Target, a siderophore-interacting protein from Streptosporangiales (possibly a single domain of it): MARTMRDRLFGKYAMEGTVTVAEQVTSAMRRIRLETSQPVAFPYTPGQPVRIQLKDPLSVLGLLRPADTLRTYTIWDLDPARTAIELRIHLYDGDGIGLTWARAARPRNRVTFW

Starting binder, a nanobody (VHH): QVQLQESGGGLVQAGGSLRLSCAASGSIGSIVLMDWDRQAPGKQRELVATISSRGYTSYADSVKGRFTISRDNAKNTVYLQMNSLKPEDTAVYYCNARVWINKFSTEDYWGQGTQVTVSS

Folding the sequences together gives this model.
């Protein structure tokens, strides 16, 4: 089966994560856990960011406004095996793609990150 | 390739219990997540319960407290214990396995489904 153009363009530098937990911790805080098949390559330091691809970078929006296809989130926790990343995302008032994604994320969602 | 075989469906009275099983075979070492979905007549398929390879579970609001997902790694089998069943739980229940096909990509494999019918 042929891979998508996106997989070819980003496969070398980015990883796909699967959302395995997506829940409210409080009315304003979303807990999202991403799991990977391989340990993440970057060292973990508290407060370290991860970039999450939220829109198709090859769509009309992606080609015109590439910065609007991704958001950066702080890693809350990285497990010892380095294959599970936890995010805790504060849900401010607003409709940006990051908040929209954080509110809508469900288990089994796919996420490209780096 | 991963093959999934569901079993355990059937007819049950409201308030009763059923246990669904989903046996996975093939390239099962790369499974990230397994889950149960259901589809009632005239409705869209909905996610019911998930269990990750690391043991994290989640549930749809409509089944929380009544359904429990679990895994027997020795048998490569995932279970859905369904208690306090209601007529609205009537649906075809499908098993899914999400599998890494390389370090950057996953693919979903689905079972054929098992019918659950809850009579009043």

The site consists of β-strands and adjoining loops, and is largely polar. Binder D35 and D37 form salt bridges with target R108, while binder D108 pairs with target R110. The nanobody's CDR2 lies over target T20, V21, R33 and E35, and its CDR3 reaches target E16 and the T36–Q38 loop. Residues are numbered sequentially along each chain, not by an antibody scheme. All structures and binding effects here are model predictions, and experiments might show something different. Each trial is compared with the parent, the best design up to that point.

Trial 1 makes W100Y in CDR3, and computed binding goes up. The tyrosine rests against target T36 and S37 just as the tryptophan does. Elsewhere, binder F104 comes into contact with target R6, and binder R54 sits near the like-charged target R33. A smaller ring with a hydroxyl may suit this polar loop, although the unchanged contacts at position 100 do not explain the gain. Y100 is carried forward.

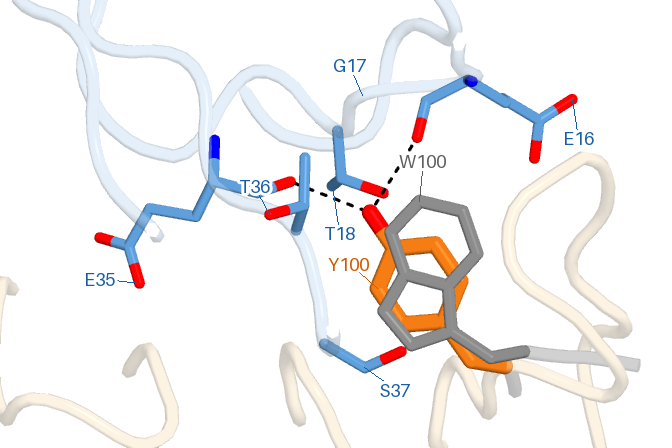
W100Y beside target E16, G17, T18, E35, T36 and S37, with the old side chain gray, the new one orange and target residues blue. Here and below, any dashes link polar atoms that lie close in one sampled model; the text counts only contacts that most of the models share.

In trial 2, R98W in CDR3 is predicted to destabilize the complex severely. The parent's arginine lies along target T18, R108 and R110 and hydrogen-bonds to the R108 backbone, despite the positive charges nearby. The variant yields no reliable bound structure, so its contacts are unknown. A rigid, bulky indole probably cannot follow the path of the slender arginine. The parent is kept.

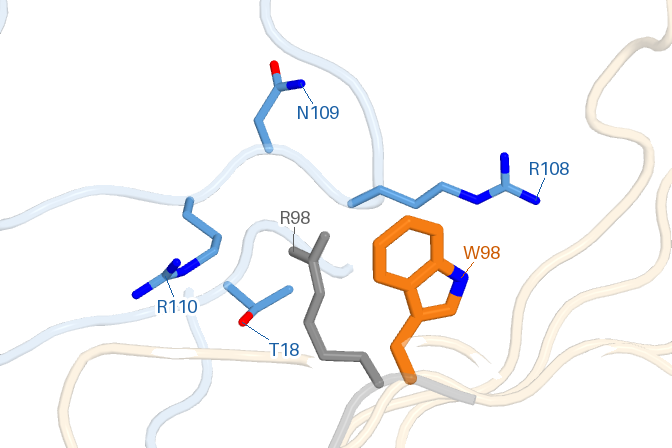
R98W with target T18, R108, N109 and R110.

With D108G in CDR3, trial 3, predicted affinity is far lower. Glycine removes the carboxylate that pairs with target R110, and again the binder cannot be placed with confidence. Loss of the salt bridge is the likeliest cause, though extra flexibility at the base of the loop could contribute. D108 stays.

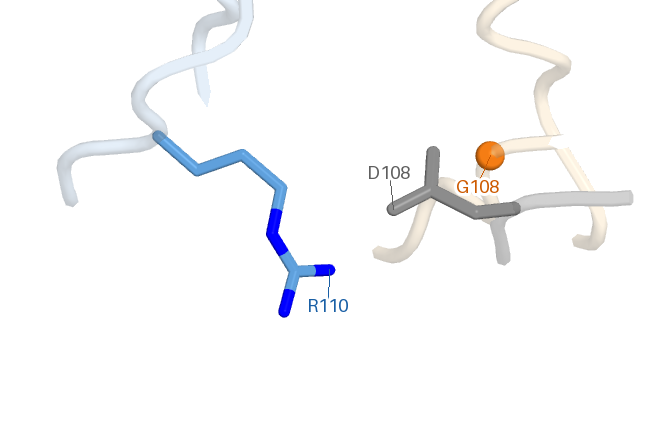
D108G with target R110.

Trial 4 tests D35E in CDR1, and the modelled interaction gets much weaker. The aspartate both nestles against target R108 and forms a salt bridge with it, whereas no dependable arrangement emerges for the glutamate. Since the charge is conserved, the result suggests that reach matters: one more methylene may misplace the carboxylate or crowd the arginine. The change is discarded.

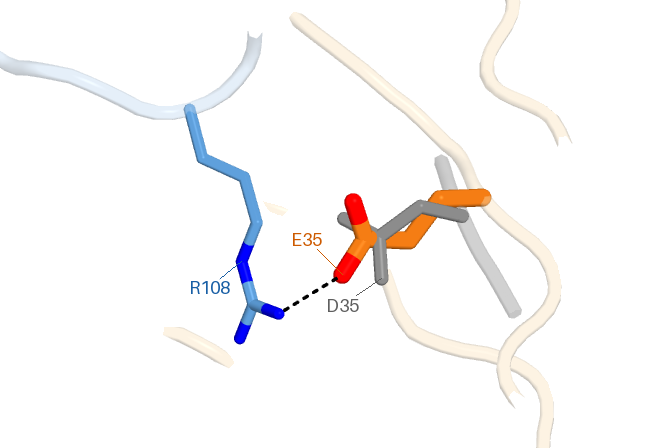
D35E with target R108.

Trial 5, K103G in CDR3, leaves computed binding about the same. In the parent, the backbone of K103 hydrogen-bonds to that of target E16. The glycine only grazes target M15, but neighbouring binder F104 takes over the backbone pairing with E16, while binder T106 loses its backbone bond to target R110. The loop appears able to adjust without the lysine side chain. With no gain, K103 is retained.

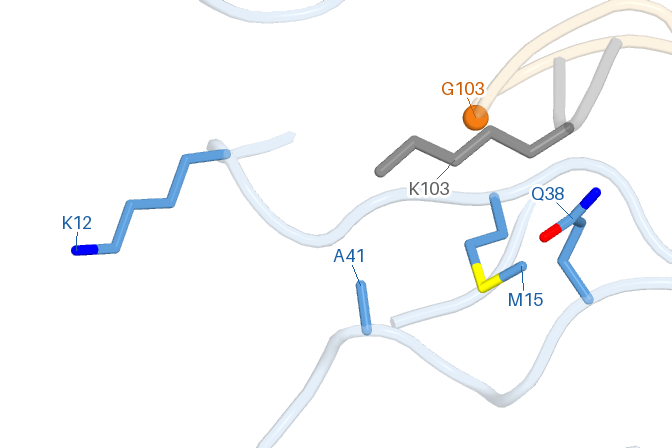
K103G with target K12, M15, Q38 and A41.

Y56R in CDR2, trial 6, has little effect on predicted affinity. The tyrosine covers target V21 and R33 and hydrogen-bonds to R33. The arginine keeps only the packing with R33 and brings a positive charge close to target R31 and R33. Binder L47 gains contact with target R108, and binder T106 again loses its backbone bond to target R110. That such a mismatch is tolerated suggests a permissive position. The parent stands.

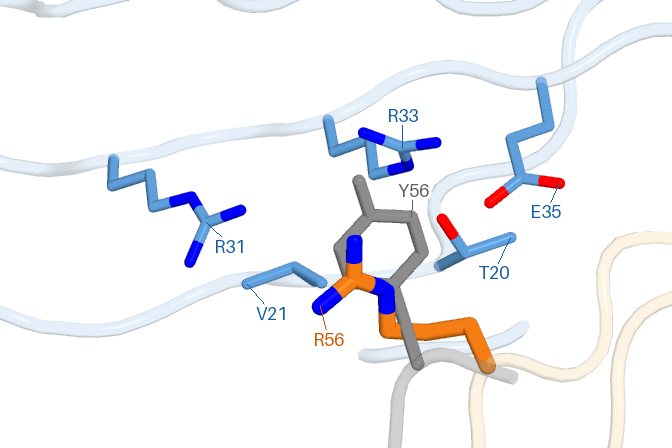
Y56R with target T20, V21, R31, R33 and E35.

Trial 7 combines Y56Q+F104W, in CDR2 and CDR3, and the pair is predicted to stabilize the complex. Glutamine preserves the tyrosine's contact with target V21 and R33 but hydrogen-bonds to target R31 instead of R33. A neutral amide can accept a bond from arginine without adding positive charge. At binder position 104, the phenylalanine touches target R6 and A14, and the tryptophan only A14. The trial cannot show which change is responsible, and both enter the parent.

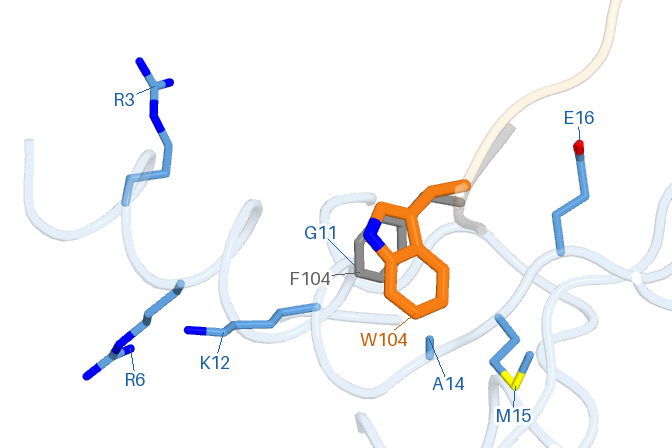
F104W with target R3, R6, G11, K12, A14, M15 and E16.

The modelled interaction gets stronger in trial 8, with S58T in CDR2. Serine merely brushes target T20 and P107, whereas threonine sits against target V21 and P107. Its added methyl group plausibly fills a small gap beside these nonpolar side chains. Binder V32 also gains contact with target T36, and binder R98 a hydrogen bond to target T18. T58 is adopted.

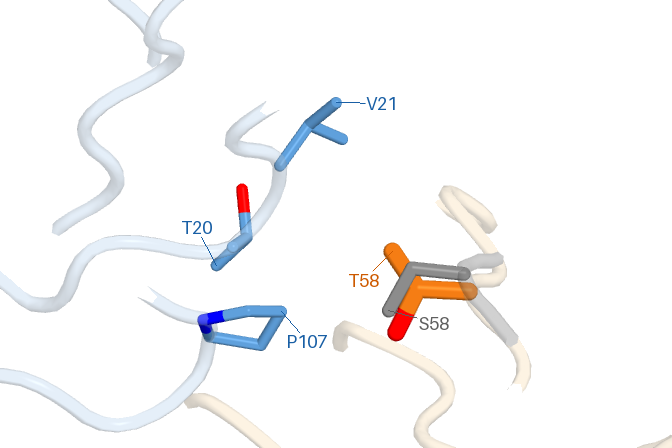
S58T with target T20, V21 and P107.

Trial 9 makes T106S in CDR3, and predicted affinity is higher. Serine keeps the hydrogen bonds to target E16 and R110, giving up only the bond from its own backbone to E16. The larger difference is at binder Y100, which now lies against E16 and bonds to the backbones of target E16 and T18. In exchange, binder V32 loses contact with target T36, and binder L33 and R98 lose interactions with T18. Removing the methyl may let CDR3 settle more closely along the strand. S106 joins the parent.

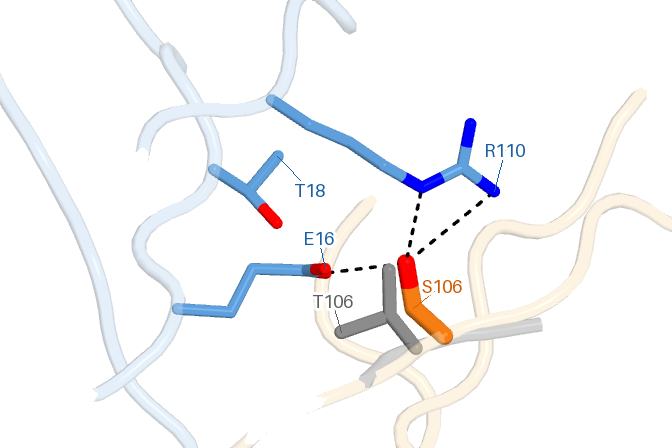
T106S with target E16, T18 and R110.

For R54K in CDR2, trial 10, computed binding is essentially unchanged. Like the arginine, the lysine touches target E35, forms a salt bridge with target D79 and hydrogen-bonds to target T83. It adds packing with T83 and target A84 and avoids the close approach to target R33, without a net benefit. Either long, positive side chain seems to serve, and R54 remains.

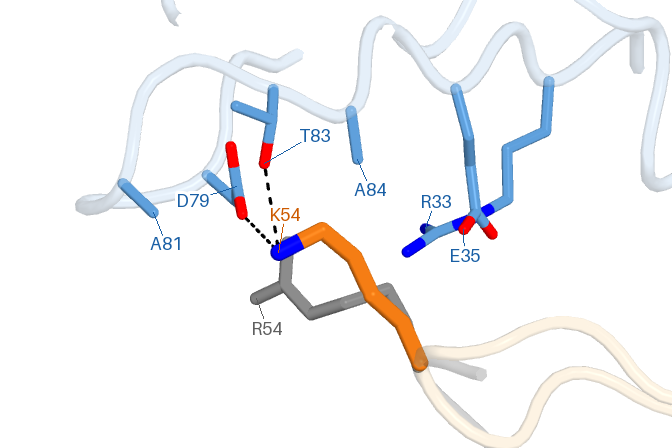
R54K with target R33, E35, D79, A81, T83 and A84.

Trial 11, S106N, is about level with the parent by the score. Asparagine still links target E16 and R110, although it reaches R110 only through the binder backbone. Binder Y100 loses its packing and backbone bond with E16, and binder V32 shifts from target T18 to S37, while binder R98 regains T18. These exchanges appear to cancel, so S106 is kept.

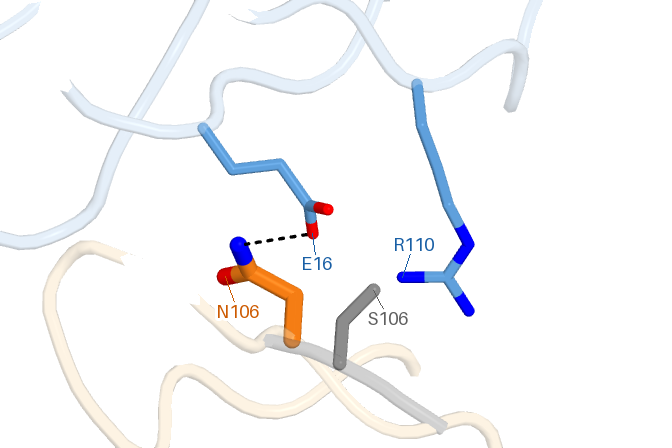
S106N with target E16 and R110.

In trial 12, S52F in CDR2 sends computed binding sharply down. The serine sits against target T20 and hydrogen-bonds to target E35. Phenylalanine cannot make that bond, and its ring spreads over target T18, T20, P107 and R108. Binder L47 and T50 come to touch R108 and binder R54 gains a salt bridge with E35, but binder D37 loses its salt bridge with R108, and L47 leaves P107. The bulky ring probably distorts the arrangement around R108 at a cost that the new contacts cannot repay. S52 stays.

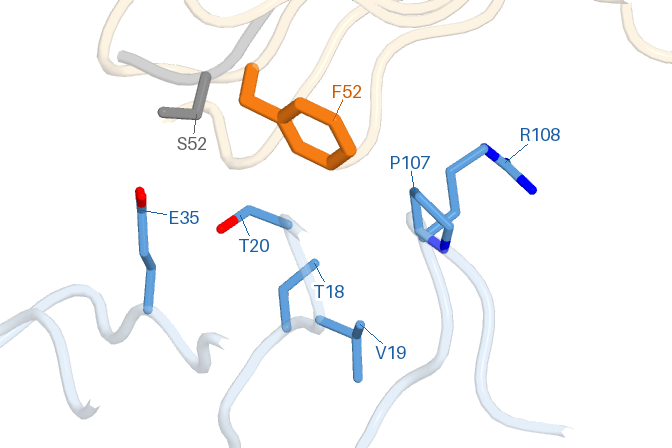
S52F with target T18, V19, T20, E35, P107 and R108.

Trial 13 introduces L33F in CDR1 and is inferior by the score. The leucine contacts target R108, while the phenylalanine also reaches target T18, T20 and P107. Binder R98 gains contact with T18 as binder V32 loses it, and the backbone of binder W104 bonds to target R6. The contacts offer no clear reason for the decline, although the ring occupies the same patch as F52, which may have little room for it. The change is dropped.

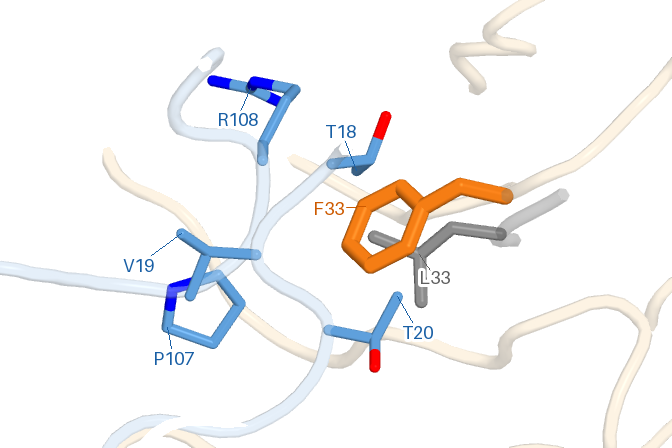
L33F with target T18, V19, T20, P107 and R108.

Predicted affinity is lower with S106Y, trial 14. Tyrosine leans on target R110 and hydrogen-bonds to it, but the serine's bond to target E16 and its backbone bond to R110 are gone. Among other shifts, binder L47 loses target P107 and binder R98 regains target T18. Threonine, serine and asparagine all engage both E16 and R110, so tyrosine is probably too large to bridge them. The parent is unchanged.

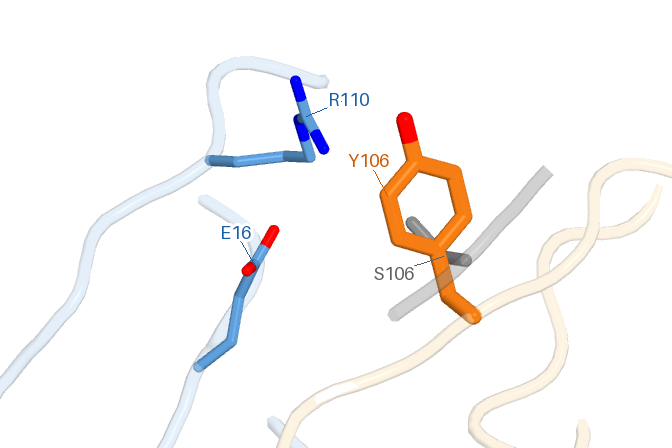
S106Y with target E16 and R110.

Trial 15 restores two starting residues in CDR2 with Q56Y+T58S, and the modelled interaction gets weaker. The hydrogen bond from binder position 56 returns from target R31 to R33, and position 58 trades its fit against target V21 and P107 for marginal contact with T20 and P107. This agrees with the benefit of T58 in trial 8, but leaves the separate effect of Q56 unresolved. Q56 and T58 are retained.

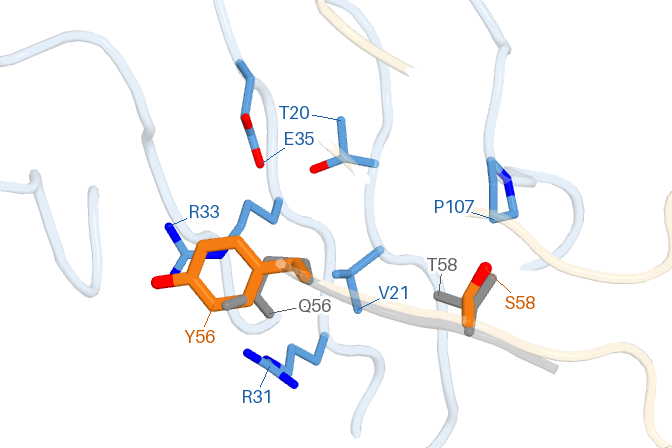
Q56Y+T58S with target T20, V21, R31, R33, E35 and P107.

In trial 16, S53F+R98Q, in CDR2 and CDR3, is predicted to destabilize the complex. Serine and phenylalanine at position 53 both only skim target E35. Glutamine at 98 keeps the bond to the target R108 backbone and the contact with target R110, adds packing and a hydrogen bond with target T18, and removes the like-charge pairing. It does lose the arginine's packing against R108, which may matter, but an exposed ring at 53 could also be responsible. Neither change is kept.

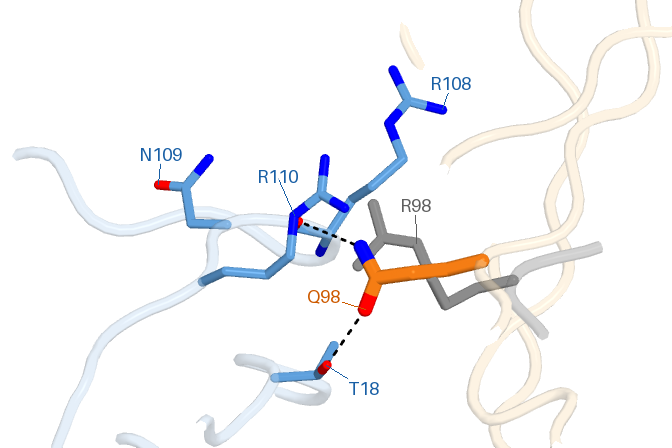
R98Q with target T18, R108, N109 and R110.

The best design overall comes from trial 9 and carries Y56Q+S58T+W100Y+F104W+T106S. It is far superior to the start by the score, and its interface is predicted with moderate confidence.

Final binder: QVQLQESGGGLVQAGGSLRLSCAASGSIGSIVLMDWDRQAPGKQRELVATISSRGQTTYADSVKGRFTISRDNAKNTVYLQMNSLKPEDTAVYYCNARVYINKWSSEDYWGQGTQVTVSS

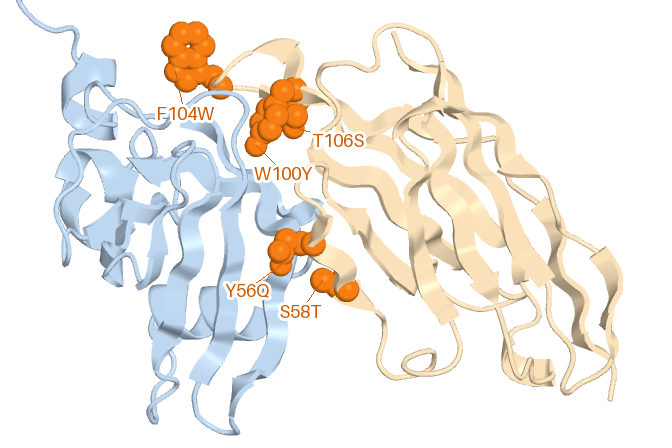
The whole final complex, with the target pale blue, the binder pale orange and the side chains that differ from the start as orange spheres.

For this target, the predictions favor short acidic side chains facing its arginines: binder D35 and D37 at target R108, and binder D108 at target R110. Lengthening D35 or removing the D108 side chain is very costly in the model, while D37 is not tested directly. Binder R98 is best left in place despite the neighbouring positive charges, since both variants that replace it fare worse, though one also carries a second change.

Around these anchors, the predictions favor closely fitting residues: a small hydroxyl at binder 52 for target E35, leucine at 33 beside target R108, threonine at 58 against target V21 and P107, tyrosine at 100 along target E16, T18, T36 and S37, and serine or asparagine at 106 between target E16 and R110. Arginine or lysine at binder 54 serves target D79, and position 103 tolerates glycine. Binder Q56 and W104 are supported as a pair. The substitutions to avoid are bulky aromatics at binder 33, 52, 98 and 106, which lower predicted affinity even where they touch more of the target.